Designing a minibinder against a bacterial response regulator

The target is a bacterial response regulator, or possibly one domain of it.

Target sequence: MTMEETDQLSKALVIDSNPDDRGLLEEILHEYGYQVKGVEEIHEAAPLIKAEDFSLIISEFEFPTSDKIEILDLTRHLGSKAKVVLIAPHMRVETYIKALARGAFDCIDKSLEKSALREIIGATGKSIPVRKGLRISV

Starting binder sequence: QRARFRFFGREFDAVIALIDRLSDERFRGALRRQARRLKRRAEQREPRREQIRSFRELAAFVRRALQ

Modelled complex:
């Protein structure tokens, strides 16, 4: 594949209305070498997903009155190959299983525990880089 | 407290063994991570009934999926 494909595998999108949560997620994703874009709402994500090839999308998720999970339907519609991680308050097992069945890579609750985030990011095949010229303070 | 930790340890190992029998690798990986998260929460100083219930509901789902 071309160099463009390699660059695409390094991009992450964060969709979360809370700026502190977005900042935490961006900081951790930067530790893994992602180029990161953040938006507040899913409707802002659609043009980005269409224009760029993200390998990871982390999105705030509200429980809908239907069985639809908007970001999963959007990524499928746009042909995105990104792994999608959902962040939801008060995650029940039924909701967790439904999200997985609809194609989510994982779901976590809104606490945004760093260890849980690092575990999920590592499961996508990423590691914290130790390459020359990159120093990461933890 | 000590008996509480031993009980969850055995139940956790049993659930992981069941998860590892699922054929779908994506489901296996996610369910293992969720089982670990629920176990950590249930092992806190005073686990709440809903945290224990959530872990056991996950176990019940996995058992049904293996039928």
């Amino acid at each position: 594949m071309t160099m463009e494909e390699t660059d695409q595998l390094s991009k992450a999108l964060v969709i979360d209305s809370n700026p502190d949560d977005r900042g935490l997620l961006e900081e951790i994703l930067h530790e893994y070498g992602y180029q990161v874009k953040g938006v507040e709402e899913i409707h802002e994500a659609a043009p980005l997903i269409k224009a760029e090839d993200f390998s990871l999308i982390i999105s705030e998720f509200e429980f809908p009155t239907s069985d639809k999970i908007e970001i999963l339907d959007l990524t499928r519609h746009l042909g995105s190959k990104a792994k999608v991680v959902l962040i939801a308050p008060h995650m029940r097992v039924e909701t967790y299983i439904k999200a997985l069945a609809r194609g989510a890579f994982d779901c976590i609750d809104k606490s945004l525990e760093k260890s849980a985030l690092r575990e999920i990011i590592g499961a996508t095949g990423k590691s914290i880089p130790v390459r020359k010229g990159l120093r990461i303070s933890v | 407290q000590r008996a509480r930790f031993r009980f969850f340890g055995r139940e956790f190992d049993a659930v992981i063994a069941l998860i590892d029998r699922l054929s779908d690798e994506r489901f296996r990986g996610a369910l293992r991570r969720q089982a670990r998260r629920l176990k950590r929460r249930a092992e806190q100083r005073e686990p709440r009934r809903e945290q224990i219930r959530s872990f056991r509901e996950l176990a019940a789902f996995v058992r049904r999926a293996l039928q």

All structures and binding outcomes here are computed predictions, not measurements.

1. The template, meaning the best design so far, is initially the starting binder. In its second helix, R26 hydrogen-bonds to the backbone of target L100 and A104, while R37 forms salt bridges with target D106 and E119. Do the swaps R26A and R37E leave the target bound more firmly?

Result: No, far less firmly, by prediction, and no reliable pose emerges. Alanine cannot make the side-chain hydrogen bonds, and glutamate probably repels the acidic pocket.

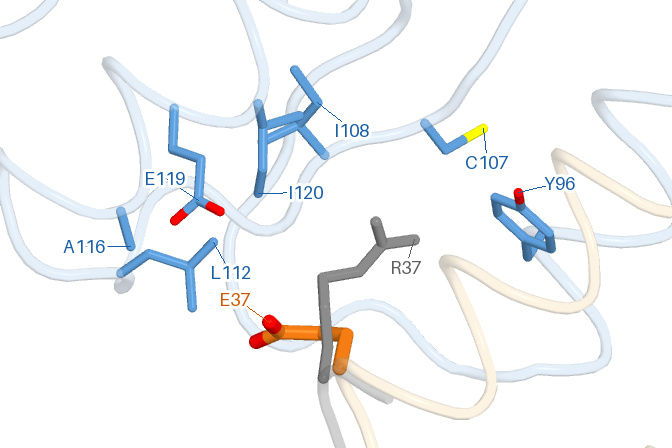
R37E near target I108, A116 and E119, with the old side chain gray, the new one orange and target residues blue. Dashes in these pictures mark polar contacts in a single prediction; the text follows the consensus of the predictions, so the two can differ.

2. Binder F27 rests on target L100 and A101, L31 on Y96 and L100, and F61, from the third helix, on I97. Does binding survive F27M, L31E and F61Q intact?

Result: No, predicted binding weakens greatly, and the mutant cannot be placed with confidence. Bringing a charge and a polar amide to this greasy patch is a plausible cause.

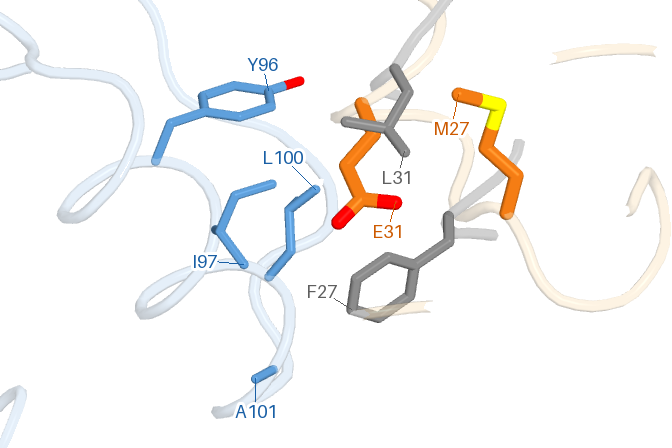
L31E and F27M laid onto the template's pose, beside target Y96, I97, L100 and A101.

3. Binder L31 covers target Y96 and L100, and L58, in the third helix, meets target V93. Briefly, what do L31F and L58G do to binding?

Result: They impair it in the prediction. F31 contacts target Y96 and I97, but G58 only grazes V93, and binder R26 loses its hydrogen bond to A104. Glycine may leave a gap and loosen the helix, masking any contribution from the phenylalanine.

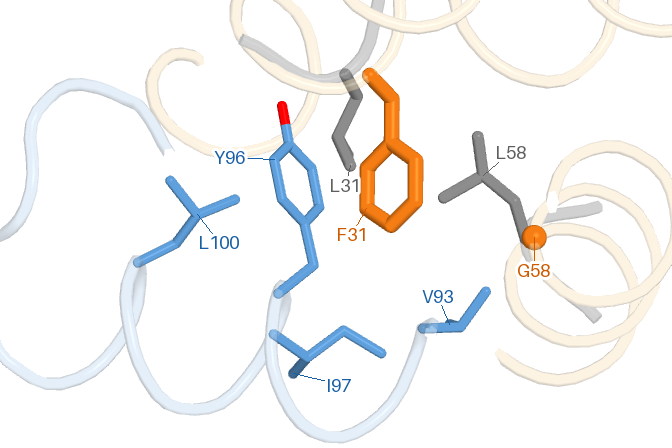
L31F and L58G with target V93, Y96, I97 and L100.

4. Binder L31 lies against target Y96 and L100, and F61 against I97. Do L31I and F61Y hurt binding?

Result: No, they are predicted to help, and this mutant becomes the template. I31 shifts its contact to target I97, which Y61 also touches. Two nonpolar surfaces may enclose that isoleucine more snugly, though neither swap can be credited alone.

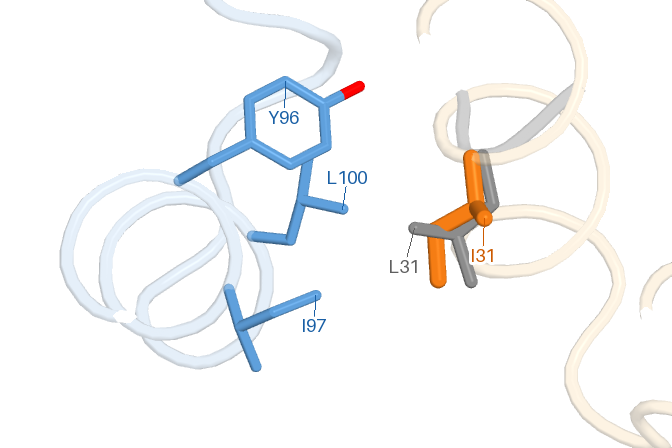
L31I beside target Y96, I97 and L100.

5. Binder F27 sits on target L100 and A101, and Q34 leans on Y96. Do F27Y and Q34R leave binding better or worse than the template's?

Result: Much worse, as modelled. Both residues keep those partners, and R34 adds a hydrogen bond to the backbone of target M91. However, binder R26 loses its bond to A104, and R37 leaves I108. The larger side chains may nudge these neighbours out of place.

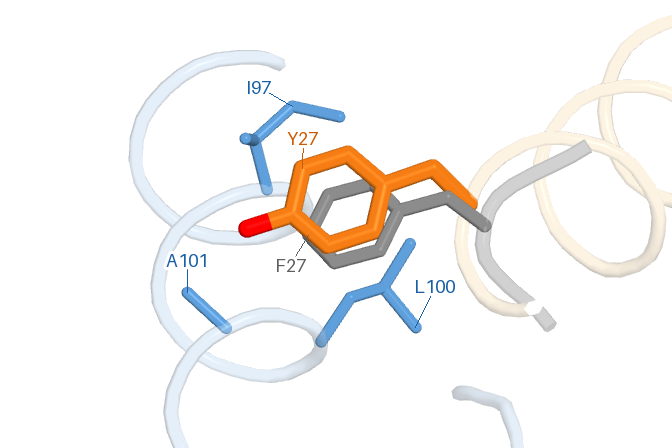
F27Y beside target I97, L100 and A101.

6. Along the binder's second helix, R33 pairs with target D106, R37 with D106 and E119, and R41 with D109 and E113. Is the target held more firmly after R33V, R37W and R41N?

Result: No, the computed hold is far weaker, with no dependable pose. All the replacements are neutral, so this acidic stretch of the target probably lacks the opposite charges it needs.

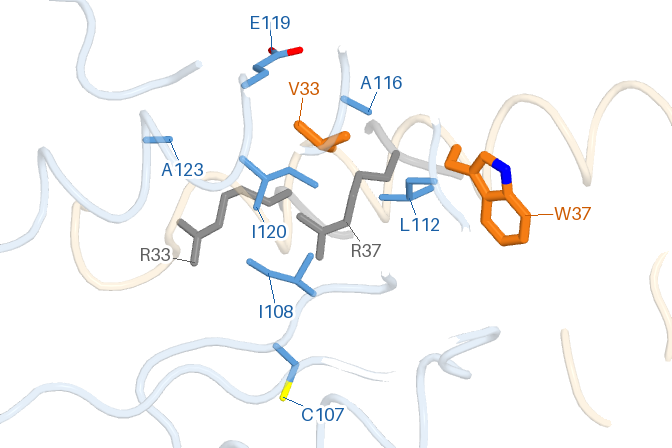
R37W and R33V near target I108, A116, E119 and A123.

7. Besides pairing with target D106, binder R33 hydrogen-bonds to the F105 backbone and lies against F105, E119 and A123. Binder E57 touches target V93. Does binding come through R33S and E57Y intact?

Result: No, it is expected to weaken sharply, and the placement becomes uncertain. Serine has neither arginine's reach nor its charge, which seems the likelier problem, although E57Y may contribute.

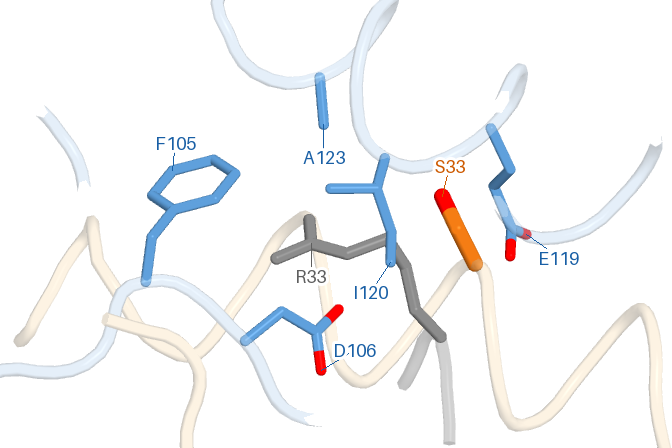
R33S laid onto the template's pose, near target F105, D106, E119 and A123.

8. Binder R37 bridges target D106 and E119, bonds to the C107 backbone and rests on I108 and A116. Binder L58 contacts target V93. In brief, how do R37Q and L58M affect binding?

Result: They severely impair predicted binding, leaving no trustworthy pose. Glutamine can donate hydrogen bonds but cannot form salt bridges, suggesting that polarity alone is insufficient here. The effect of L58M is not isolated.

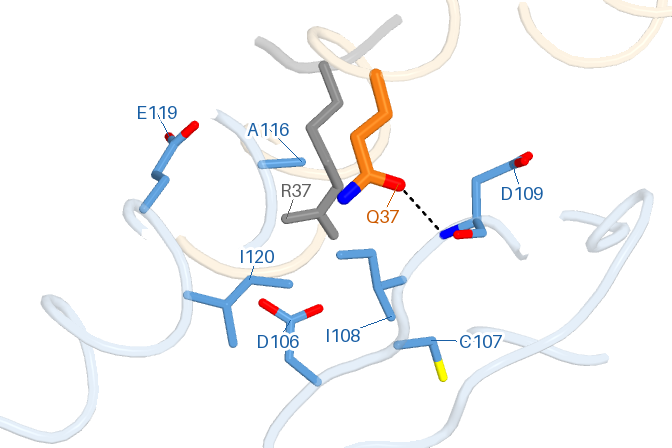
R37Q near target D106, C107, I108 and E119.

9. Binder A30 sits against target L100, its backbone hydrogen-bonded to Y96. Binder R33 engages target F105 and D106, while R40 just brushes E113, S115 and A116. Do A30Y, R33I and R40M harm binding?

Result: Yes, badly, according to the prediction, which settles on no clear pose. Tyrosine may be too large for the close approach at position 30, and isoleucine forfeits R33's polar bonds.

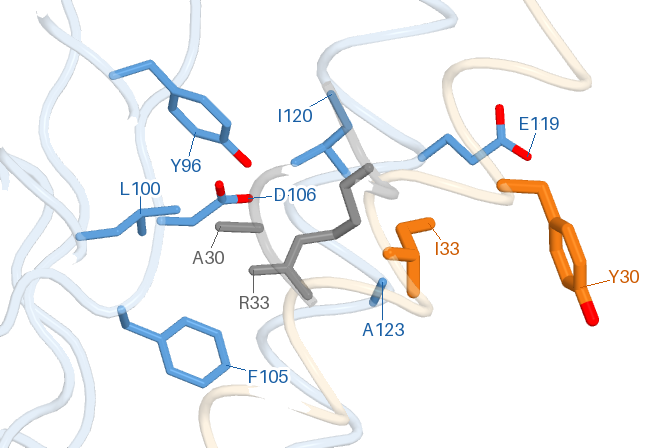
R33I and A30Y near target Y96, L100, F105 and D106.

10. Binder I31 and Y61 both touch target I97, and L58 touches V93. Is binding better or worse with I31V, L58I and Y61F?

Result: Far worse, in the model. I58 and F61 keep the same partners, but V31 scarcely reaches target Y96, I97 and L100, and binder R41 loses its salt bridge to E113. Valine may underfill the patch, though the other swaps could share the blame.

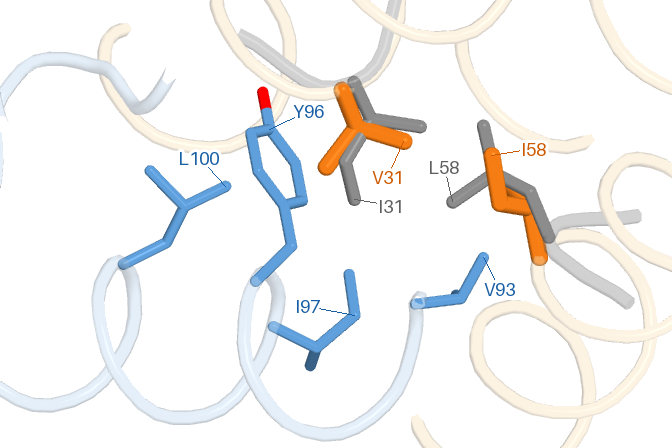
I31V and L58I with target V93, Y96, I97 and L100.

11. In the template, I31 contacts only target I97, and L58 only V93. Do I31Y and L58F give a firmer hold on the target?

Result: Yes, a firmer one is predicted, and this mutant is the new template. Y31 spans target Y96, I97 and L100, and F58 settles against Y96. Binder Y61 now also reaches V93, which E57 leaves. Together the rings appear to cover the hydrophobic face more completely.

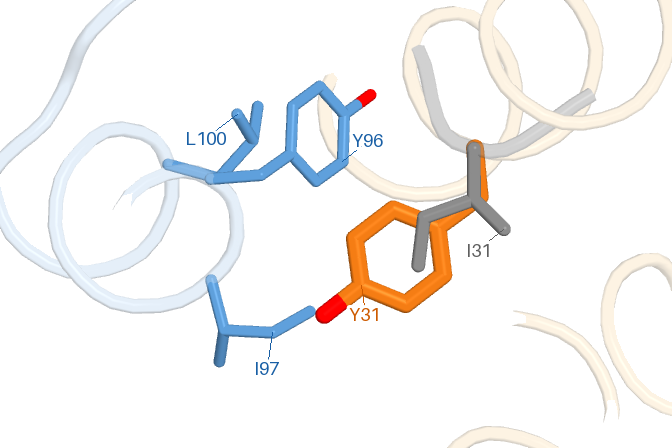
I31Y against target Y96, I97 and L100.

12. Binder A30 lies close to target Y96 and L100, while R37 pairs with D106 and rests on I108 and A116. Does binding withstand A30R and R37M?

Result: No, modelled binding falls steeply, and no convincing pose is found. Methionine offers a long nonpolar chain but no charge for target D106, and arginine probably crowds position 30.

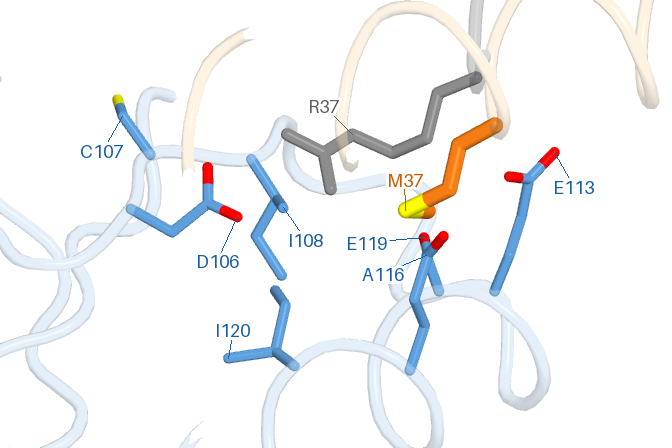
R37M laid onto the template's pose, near target D106, I108 and A116.

13. G9 and E11, in the binder's first helix, make no lasting contact with the target, whereas F27 touches target L100 and A101. Briefly, what do G9E, E11A and F27L mean for binding?

Result: They greatly impair it, as computed. L27 keeps target L100 but loses A101, and binder R45 gains a salt bridge to E113. These small shifts do not explain so large a drop.

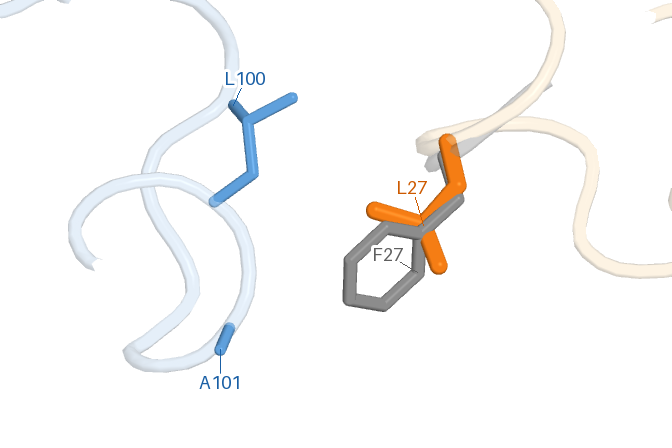
F27L beside target L100 and A101.

14. Binder A30 is tucked against target Y96 and L100, R33 bonds to F105 and D106, and R40 has no steady partner. Do A30W, R33D and R40A hurt binding?

Result: Yes, the predicted damage is large, and the pose is unresolved. Aspartate would bring a negative charge near target D106 and E119, while tryptophan likely cannot fit where alanine does.

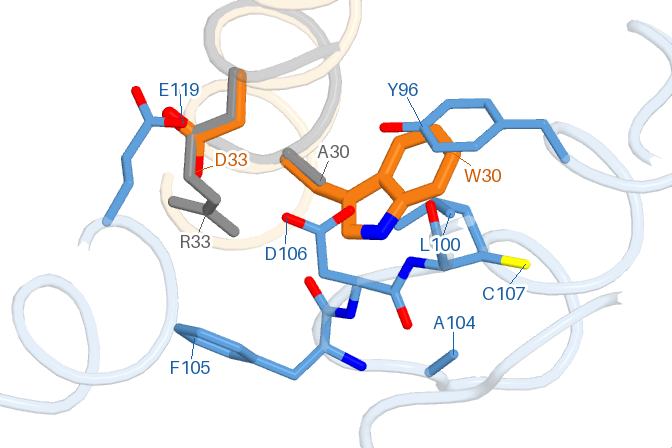
R33D and A30W laid onto the template's pose, near target Y96, L100, D106 and E119.

15. Binder Q1, at the chain's start, and K39, in the second helix, have no steady target contact. F27 meets target L100 and A101. With Q1N, F27L and K39F, does the binder hold the target better or worse than the template does?

Result: Better, by prediction, and all three swaps enter the template. L27 touches only target L100, and N1 and F39 remain off the interface, so contacts do not explain the gain. Since mutant 13 also carries F27L, its drop probably involves G9E or E11A.

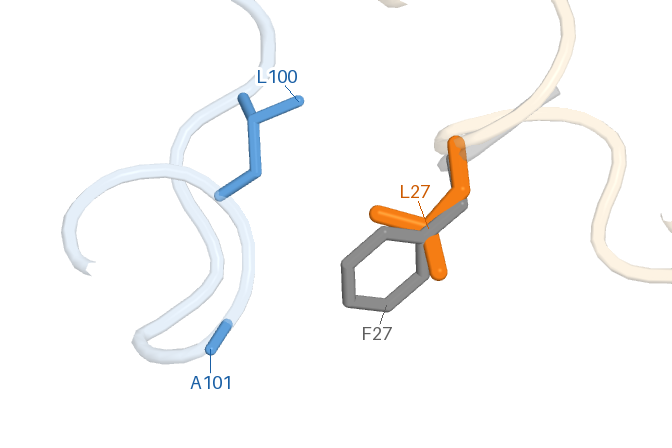
F27L with target L100 and A101.

16. Binder G9, in the first helix, and A60, in the third, both lack a regular target partner. Do G9E and A60G leave the target more firmly bound?

Result: No, less firmly, as modelled. Neither new residue engages the target, and the loss comes despite added contacts, including binder F58 with target V93. The binder's fold may suffer: glycine tends to destabilize helices, and G9E now features in two weaker mutants.

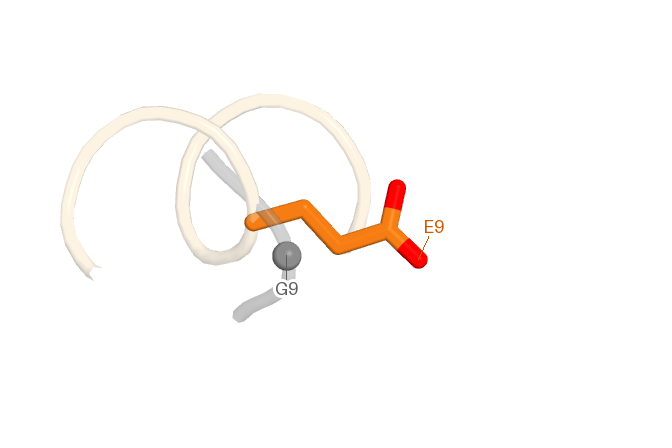
G9E, with no target residue close enough to show.

17. Neither A3, in the binder's first helix, nor P47, in a loop, steadily touches the target. Does binding stay intact with A3R and P47D?

Result: No, it is predicted to weaken. The contacts are unchanged and offer no explanation. Losing proline might make the loop before the third helix floppier.

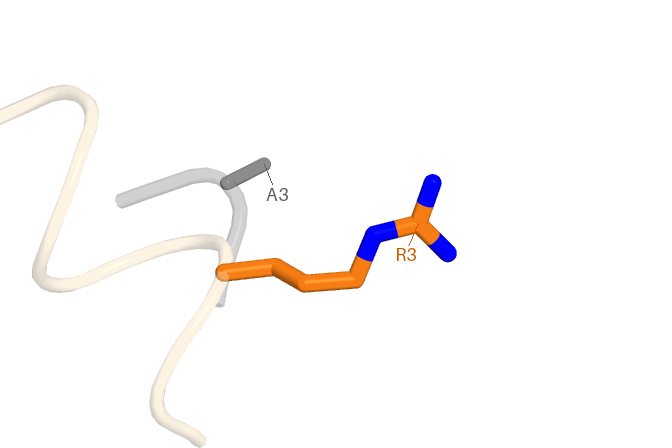
A3R, with the old binder laid onto the new pose and no target residue near enough to show.

18. Binder L27 rests on target L100, and Q34 on Y96. In short, what do L27M and Q34K do to binding?

Result: They strongly impair computed binding. K34 still touches target Y96, but M27 has no stable contact. Uncovering part of L100 may be costly, or a positive charge at position 34, also present in mutant 5, may sit poorly among the binder's arginines.

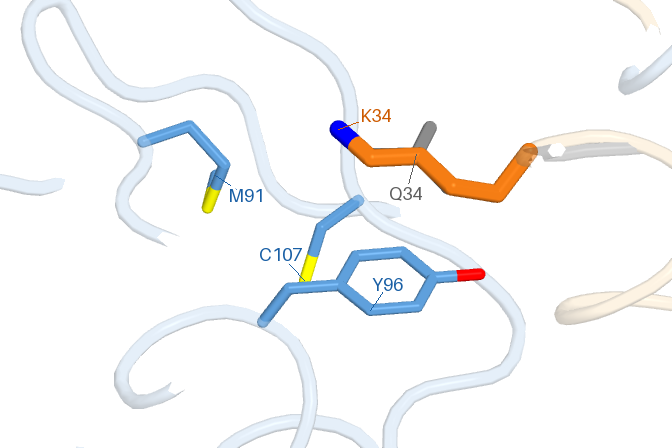
Q34K near target M91, Y96 and C107.

19. L38 and F39 lie in the binder's second helix without consistently touching the target. Do L38I and F39G hurt binding?

Result: Yes, heavily, in the prediction. Both positions stay off the interface. Binder E57 and F58 gain contact with target V93, but R41 loses its hydrogen bond to S111. Glycine and branched isoleucine favor helices less than the residues they replace, so the helix carrying the arginines may loosen.

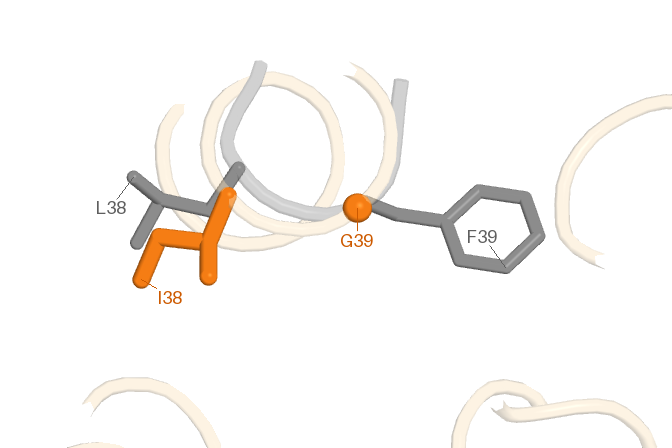
L38I and F39G, with no target residue close enough to show.

The best design overall is mutant 15, which differs from the start by Q1N, F27L, L31Y, K39F, L58F and F61Y. It is predicted to bind far better, with a confidently modelled interface.

Final binder sequence: NRARFRFFGREFDAVIALIDRLSDERLRGAYRRQARRLFRRAEQREPRREQIRSFREFAAYVRRALQ

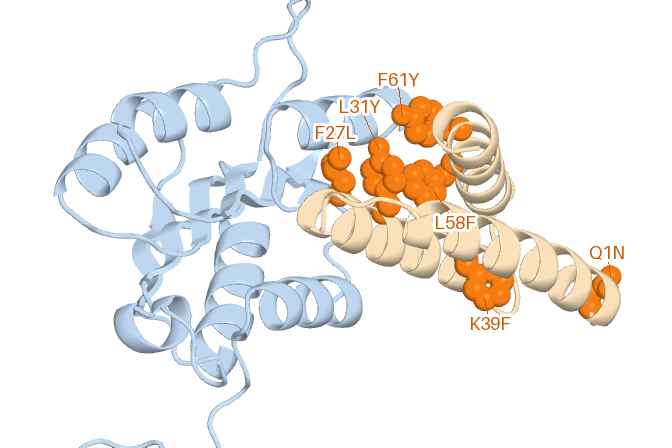
The final complex, with the target pale blue, the binder pale orange and side chains that differ from the start as orange spheres.

The predictions favor a binder that serves two neighbouring surfaces. The target's hydrophobic face of V93, Y96, I97 and L100 suits aromatic rings at binder positions 31, 58 and 61, leucine or phenylalanine at 27, a small alanine at 30 and neutral glutamine at 34. The target's acidic stretch suits arginine: binder R33 and R37 pair with D106, R36 with E119, and R41 with D109 and E113. Binder R26 and R33 also bond to the target's backbone at L100, A104 and F105.

The predictions disfavor replacing R33 or R37, enlarging A30, placing small or charged residues at 31, and introducing glycine into helices. Because every mutant combines swaps, these are inferred preferences. Positions away from the target deserve care too, since changing them alone can lower predicted binding.